Engineer: The target is the transcriptional regulator YkgD from Enterobacteriaceae, possibly one domain of it: MDALSRLLMLNAPQGTIDKNCVLGSDWQLPHGAGELSVIRWHALTQGAAKLEMPTGEIFTLRPGNVVLLPQNSAHRLSHVDNESTCIVCGTLRLQHSARYFLTSLPETLFFSTG

The starting nanobody, numbered sequentially along its chain, is: QVQLVESGGGLVQPGGRLRLSCAASGFTSNRYYNQWYRQSPGTERELVAAIYYSGGYPDYGDSVKGRFTISRDNAKTTVYLEMNSLKPEDTATYYCSALDKAGRYWGRGTQVTVSS

The two are predicted to dock like this:
């Protein structure tokens, strides 16, 4: 069991889930940095999205991909092509004591449902 | 060894200004996200400012927006926080932070006290 799974099992997280569908081309969704006790996450359900991190790394998200941002780092999501894109966005809020563990995790964690 | 060393803290009167510096060493590249956090006794650390590795996309906490400016000098591997129009509420220990793909690093902090 990985460290993130262990954290979630022990801390009874609370958070929000929003569903965002962004259609067409030429879209951008910037996200600023946030609280260190909060994990930001995005799940791509349709289309594709480009994820740009503040380190300059760029990733492509495809349906079934989930990215977690354990440090609640700034990032930018943007279109890849002309097809419709559906992204589920959300947060997981942990107890403040868990923030010390979160700061030991990488900037991004990627998962695939495939 | 990655190290972050803050400097420039001190005592200043309300309405005054200070410039904090954070010198970074030990990174294998300049590709890290720089942030300033602050913490007062009895509170959580709060984000003050952040800047991408390139020096672009500066971001600020709501309470300091318009008064503080973050910048990054890649030639010197130094990040600055220009603090203007300082208020007693800005009194805190200010921490430099850097985040790369491997994890987050912290400096020891520098004290800023705004008092008449």
């Amino acid at each position: 069991m990985d460290a993130l799974s262990r954290l979630l099992m022990l801390n009874a997280p609370q958070g929000t889930i929003d569903k965002n569908c962004v259609l067409g081309s030429d879209w951008q969704l910037p996200h600023g940095a946030g609280e260190l006790s909060v994990i930001r996450w995005h799940a791509l359900t349709q289309g594709a999205a480009k994820l740009e991190m503040p380190t300059g790394e760029i990733f492509t998200l495809r349906p079934g991909n989930v990215v977690l941002l354990p440090q609640n780092s700034a990032h930018r999501l943007s279109h890849v092509d002309n097809e419709s894109t559906c992204i589920v966005c959300g947060t997981l809020r942990l107890q403040h004591s868990a923030r010390y563990f979160l700061t030991s995790l990488p900037e991004t964690l990627f998962f695939s449902t495939g | 060894q990655v190290q972050l060393v803050e400097s420039g803290g001190g005592l200043v009167q309300p309405g005054g200004r200070l410039r904090l510096s954070c010198a970074a060493s030990g990174f294998t590249s300049n590709r890290y996200y720089n942030q300033w956090y602050r913490q007062s006794p009895g509170t959580e650390r709060e984000l003050v400012a952040a800047i991408y590795y390139s020096g672009g996309y500066p971001d600020y906490g709501d309470s300091v927006k318009g008064r503080f400016t973050i910048s990054r000098d890649n030639a010197k591997t130094t990040v600055y926080l220009e603090m203007n129009s300082l208020k007693p509420e800005d009194t805190a220990t200010y921490y430099c932070s850097a985040l790369d793909k491997a994890g987050r690093y912290w400096g020891r902090g520098t004290q800023v006290t705004v008092s008449s």

Analyst: Every structure and effect on binding here comes from computation rather than experiment.

Engineer: The first step is Y32V/Y53Q. Binder Tyr32 grazes target Thr55, while binder Tyr53 shares a backbone hydrogen bond with target Pro54 and rests against Thr55 and Gly56. What happens?

Analyst: Computed binding goes down sharply from the start. No reliable complex emerges, so neither replacement can be singled out.

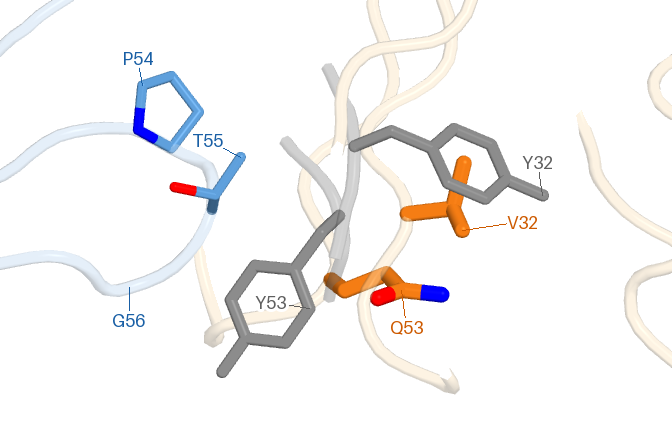
Y32V/Y53Q beside target Pro54, Thr55 and Gly56, with old side chains gray, new ones orange and target residues blue. Throughout, dashed lines are the polar contacts of just the one model drawn; only those that persist from model to model count as bonds in the text.

Engineer: And Y33I/L99G? Binder Tyr33 touches target Ala33, Pro54, Ser73 and Ala74; binder Leu99 meets target Gln71 and Glu107.

Analyst: It scores far below the start, with no dependable placement. Shrinking both side chains probably removes packing from CDR1 and CDR3.

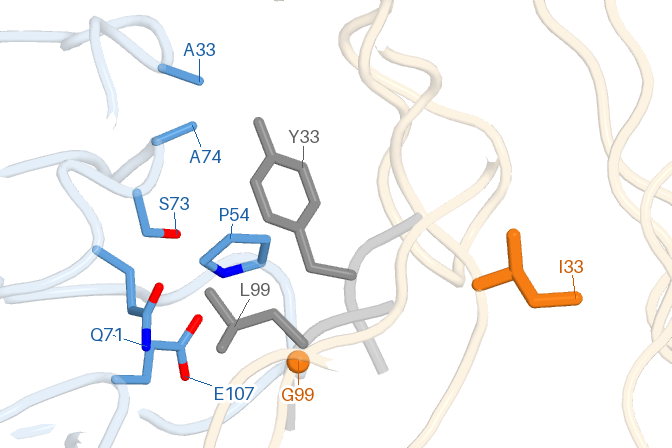
Y33I/L99G overlaid on the earlier complex, near target Pro54, Gln71, Ser73 and Glu107.

Engineer: Y33H/Y52H changes that CDR1 tyrosine along with CDR2's Tyr52, which lies against target Pro54, Ala74 and Arg76.

Analyst: The predicted effect is strongly negative, and the binder's position becomes uncertain. Histidine's smaller, more polar ring may cover this surface poorly.

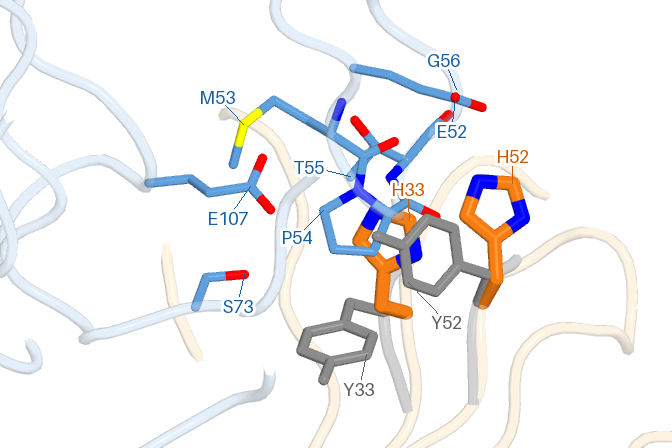
Y33H/Y52H overlaid on the earlier complex, near target Met53, Pro54 and Ser73.

Engineer: What about Y52F/Y53A, at the two CDR2 tyrosines touching target Pro54?

Analyst: Computed binding goes down. Binder Phe52 touches target Met53, Pro54 and Ala74 but misses Arg76. Binder Ala53 keeps the backbone bond but loses target Gly56, and binder Arg31 loses its hydrogen bond to target Thr55. Reduced coverage may explain the decline.

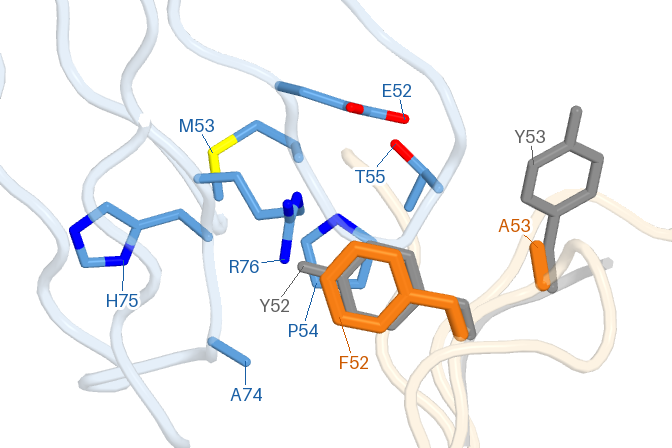
Y52F/Y53A with target Met53, Pro54, Thr55, Ala74 and Arg76.

Engineer: Next is D59M/R104Y. Binder Asp59 brushes target Gly32 and Ala33, and CDR3's Arg104 hydrogen-bonds to target Gln71.

Analyst: This scores far below the start and yields no trustworthy arrangement. Losing the arginine's bond is one possible cause.

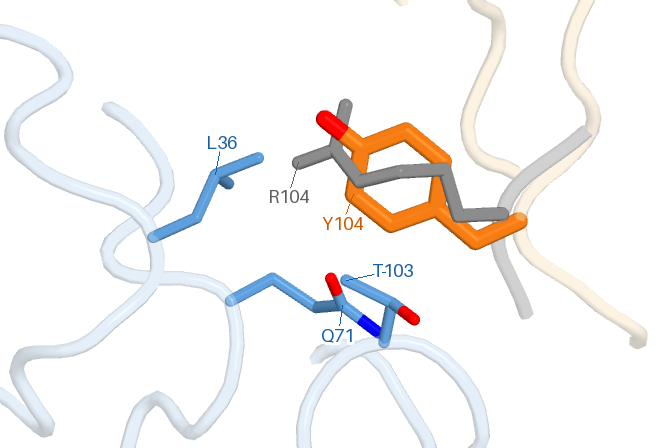
R104Y overlaid on the earlier complex, near target Leu36, Gln71 and Thr103.

Engineer: Y52L/K101H replaces the binder ring on target Pro54, Ala74 and Arg76, plus CDR3's Lys101, which skims target Glu57 and Glu107.

Analyst: Computed binding goes down steeply, without a credible complex. Leucine may be a poor substitute for a flat ring, though its effect isn't isolated.

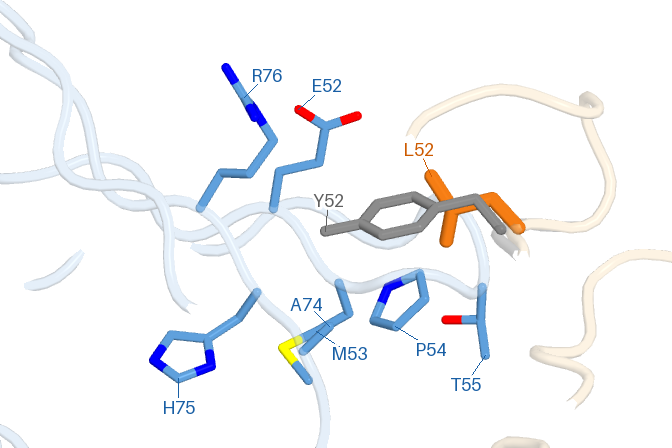
Y52L overlaid on the earlier complex, near target Pro54, Ala74 and Arg76.

Engineer: How does Y33R/Y52K fare? Both binder tyrosines touch target Pro54 and Ala74.

Analyst: Far below the start, with its placement unresolved. Flexible, positive side chains plausibly fit badly on a partly nonpolar patch beside target Arg76.

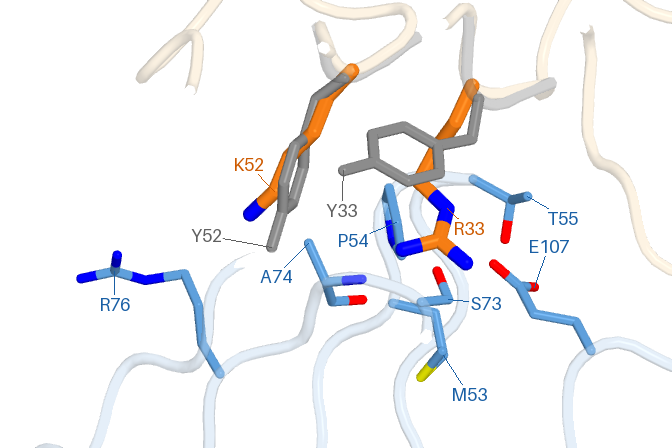
Y33R/Y52K overlaid on the earlier complex, near target Pro54, Ala74 and Arg76.

Engineer: Y52W/K101T returns to the binder tyrosine on that patch and the lysine near target Glu57 and Glu107.

Analyst: Computed binding goes up, making this the current lead. Binder Trp52 keeps target Pro54, Ala74 and Arg76 and adds Glu52, Met53 and His75, while binder Thr101 settles against target Glu57. The broader ring probably helps, but either replacement could contribute.

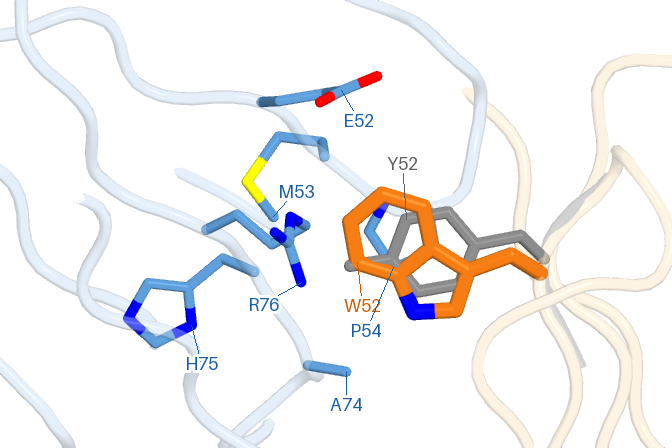
Y52W with target Glu52, Met53, Pro54, Ala74, His75 and Arg76.

Engineer: On that lead comes D59E/L99N. Binder Asp59 now touches target Gly32 and hydrogen-bonds to Ala33's backbone; binder Leu99 leans on target Glu107.

Analyst: The predicted effect is positive, and both are carried forward. Binder Glu59 keeps the same contacts, while Asn99 hydrogen-bonds to target Ser73 and Glu107, suggesting that a small amide suits this polar spot. Binder Thr101 and Arg104 gain backbone bonds with target Glu107 and Thr103, respectively, and binder Arg31's bond moves from target Thr55 to Gly56.

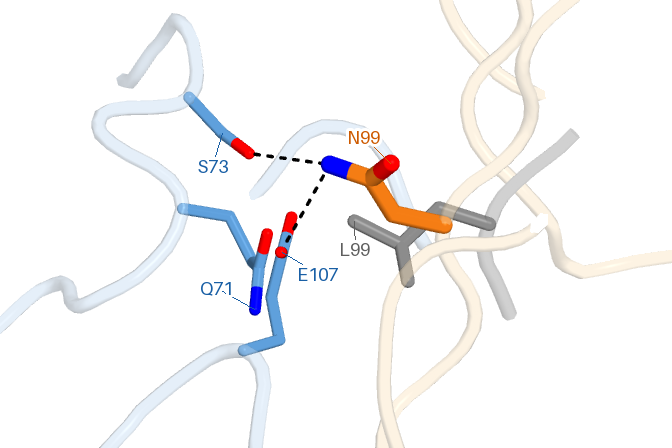
L99N with target Gln71, Ser73 and Glu107.

Engineer: What of R31V/E59K? These binder residues bond to the backbones of target Gly56 and Ala33, respectively.

Analyst: It scores far below the current lead, and no convincing complex forms. Lysine cannot accept a hydrogen bond as glutamate can, which may matter here.

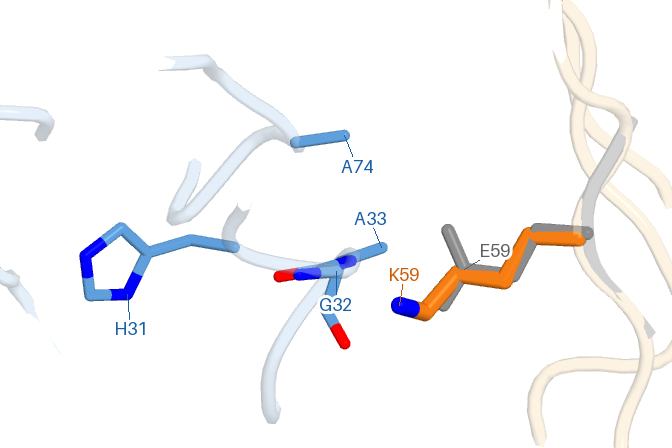
E59K overlaid on the earlier complex, near target His31, Gly32, Ala33 and Ala74.

Engineer: In Y57H/D100P, CDR2's Tyr57 rests on target Arg76, and CDR3's Asp100 only grazes target Thr55 and Glu107.

Analyst: Computed binding is essentially unchanged, so the lead stays. Binder His57 hydrogen-bonds to target Arg76, and binder Pro100 remains peripheral. CDR3 gains contacts with target Leu105 and Pro106 while binder Arg31 loses its bond, so gains and losses may cancel.

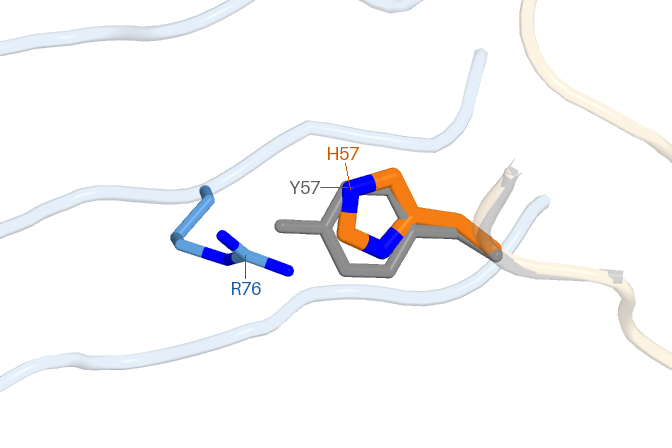
Y57H beside target Arg76.

Engineer: And Y53R/N99K? Binder Tyr53 covers target Pro54 through Gly56, and binder Asn99 bonds to target Ser73 and Glu107.

Analyst: The predicted effect is large and negative. Binder Arg53 keeps the backbone bond and adds a bond to target Thr55; binder Lys99 bonds to target Gln71 and forms a salt bridge with Glu107. However, several contacts disappear, including ones with target Ser73, Gly56 and Leu36, which may outweigh those gains.

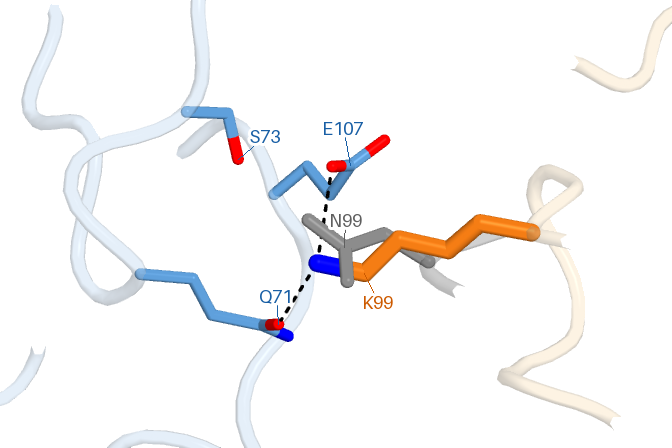
N99K with target Gln71, Ser73 and Glu107.

Engineer: Next is Y32L/S54D. Binder Tyr32 brushes target Pro54 and Thr55, and CDR2's Ser54 has no consistent partner.

Analyst: It scores above the current lead and takes its place. Binder Leu32 remains marginal, Asp54 makes no lasting contact, and Arg31 loses its bond to target Gly56. The contacts don't explain this gain.

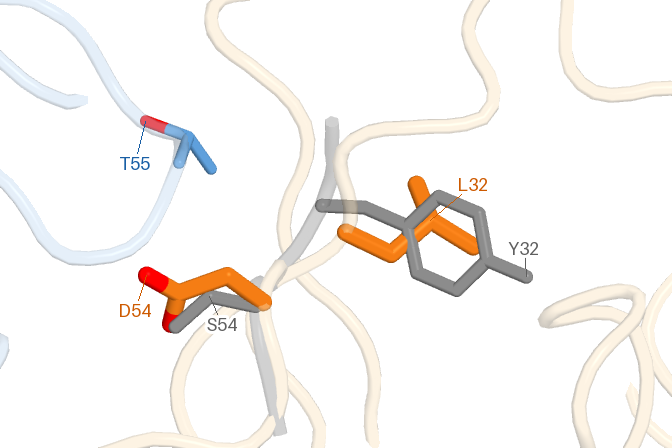
Y32L/S54D with target Thr55.

Engineer: G103D/R104N changes CDR3. Binder Gly103 skims target Gln71, Thr103, Leu105 and Pro106. Binder Arg104 lies against target Leu36 and Thr103 and bonds to Gln71 and Thr103's backbone.

Analyst: Computed binding goes down heavily. Neither new residue holds a contact, and the binder shifts, bringing its Asp54 near target Arg76 but also the like-charged Glu52. Losing the arginine anchor is a plausible cause.

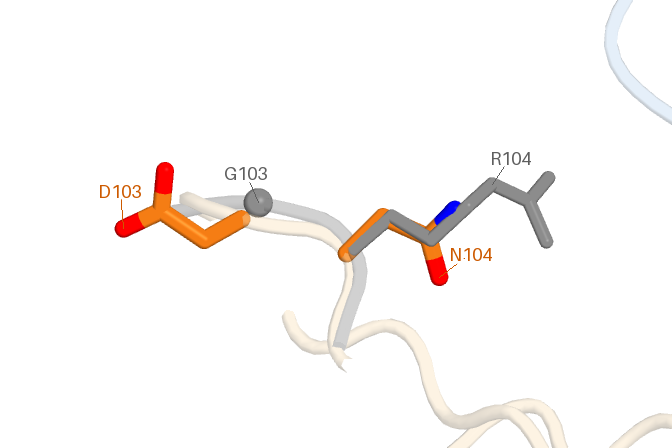
G103D/R104N with the old binder overlaid on the new placement and no target residue close enough to draw.

Engineer: What about R31L/Y57H? Binder Arg31 now only brushes target Thr55 and Gly56, while binder Tyr57 still meets target Arg76.

Analyst: That scores far below the current lead. Binder His57 touches and bonds to target Arg76, binder Leu31 grazes target Thr55, and binder Arg104 loses target Leu36. Y57H appeared earlier in a neutral pair, which casts suspicion on R31L, but the background differs and the contacts explain little.

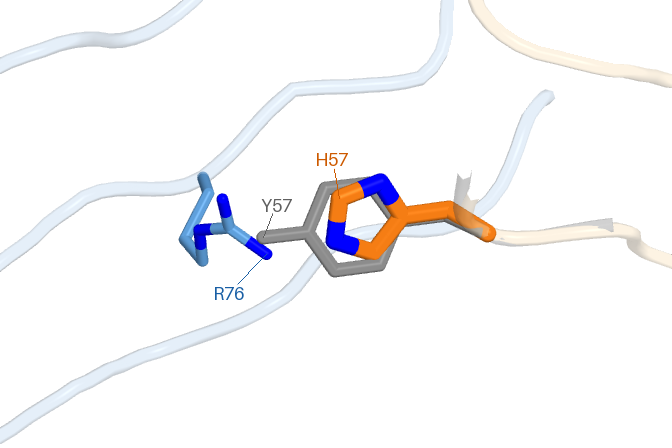
Y57H with target Arg76.

Engineer: Y53W/R104A alters the binder ring over target Pro54 through Gly56 and the arginine on target Leu36, Gln71 and Thr103.

Analyst: A strongly negative predicted effect follows. Binder Trp53 adds a bond to target Glu52, but binder Ala104 loses touch, the nanobody shifts, and its Asn99 releases target Ser73. This again suggests that the arginine helps set the orientation.

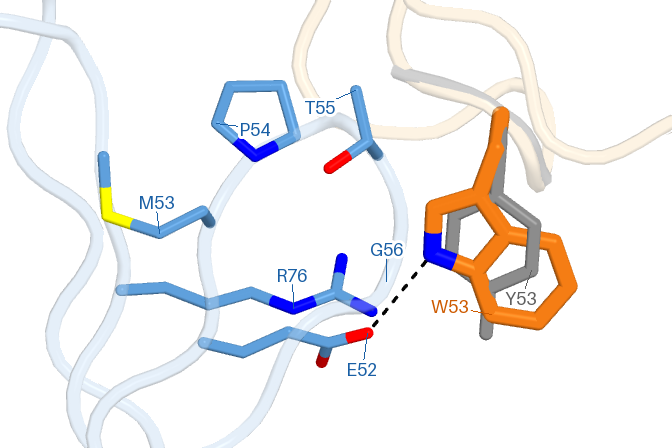
Y53W near target Glu52 through Gly56 and Arg76, with the old binder overlaid on the new placement.

Engineer: And E59Y/G103S? Binder Glu59 engages target Gly32 and Ala33, and binder Gly103 lightly touches target Gln71, Thr103, Leu105 and Pro106.

Analyst: Computed binding goes down a long way. Neither new residue finds a stable partner, and CDR3 loses contacts with target Ser73, Glu107 and Leu36. The missing acid or the loss of glycine's flexibility could be responsible.

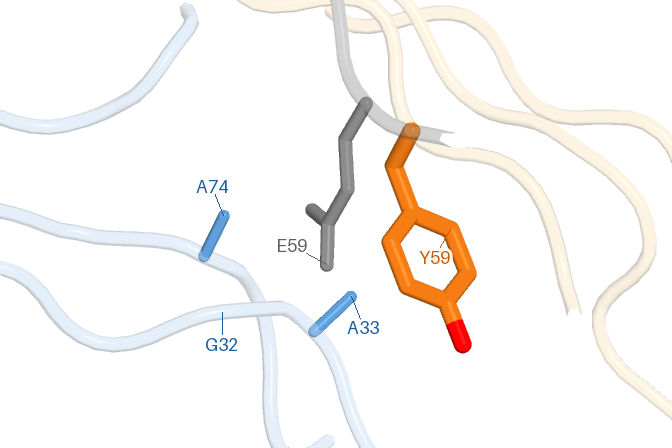
E59Y with target Gly32, Ala33 and Ala74.

Engineer: Which design is best overall?

Analyst: The one carrying Y32L/Y52W/S54D/D59E/L99N/K101T. Its computed binding is far above the start's, with a confidently predicted interface: QVQLVESGGGLVQPGGRLRLSCAASGFTSNRLYNQWYRQSPGTERELVAAIWYDGGYPEYGDSVKGRFTISRDNAKTTVYLEMNSLKPEDTATYYCSANDTAGRYWGRGTQVTVSS

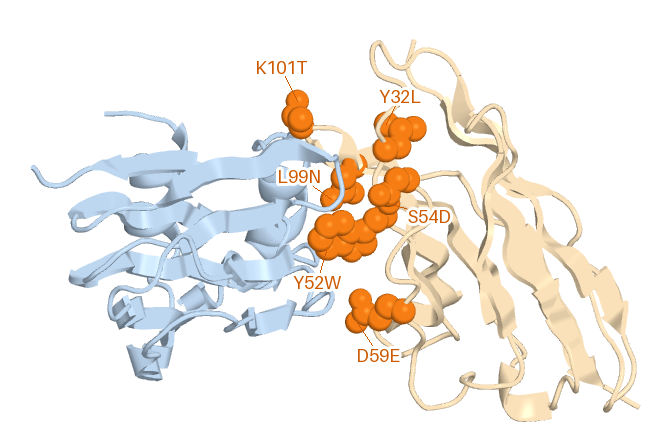
The whole final complex, with the target pale blue, the binder pale orange and side chains that differ from the start as orange spheres.

Engineer: What does this target want from a binder?

Analyst: The predictions favor aromatic rings around target Pro54, Ala74 and Arg76, supplied by binder Tyr33, Trp52, Tyr53 and Tyr57. They also favor an acid at binder position 59 by target Ala33's backbone, and a small amide at binder position 99 bridging target Ser73 and Glu107. Binder Thr101 meets target Glu57 and Glu107, binder Arg104 holds target Gln71 and Thr103, and framework Tyr37 and Trp106 join it against target Leu36.

Because the replacements come in pairs, these individual preferences remain inferences. The predictions argue against shrinking or charging the binder's rings at 33, 52 and 53, removing the acid at 59, or replacing Gly103 or Arg104, even when a new salt bridge or hydrogen bond appears in exchange.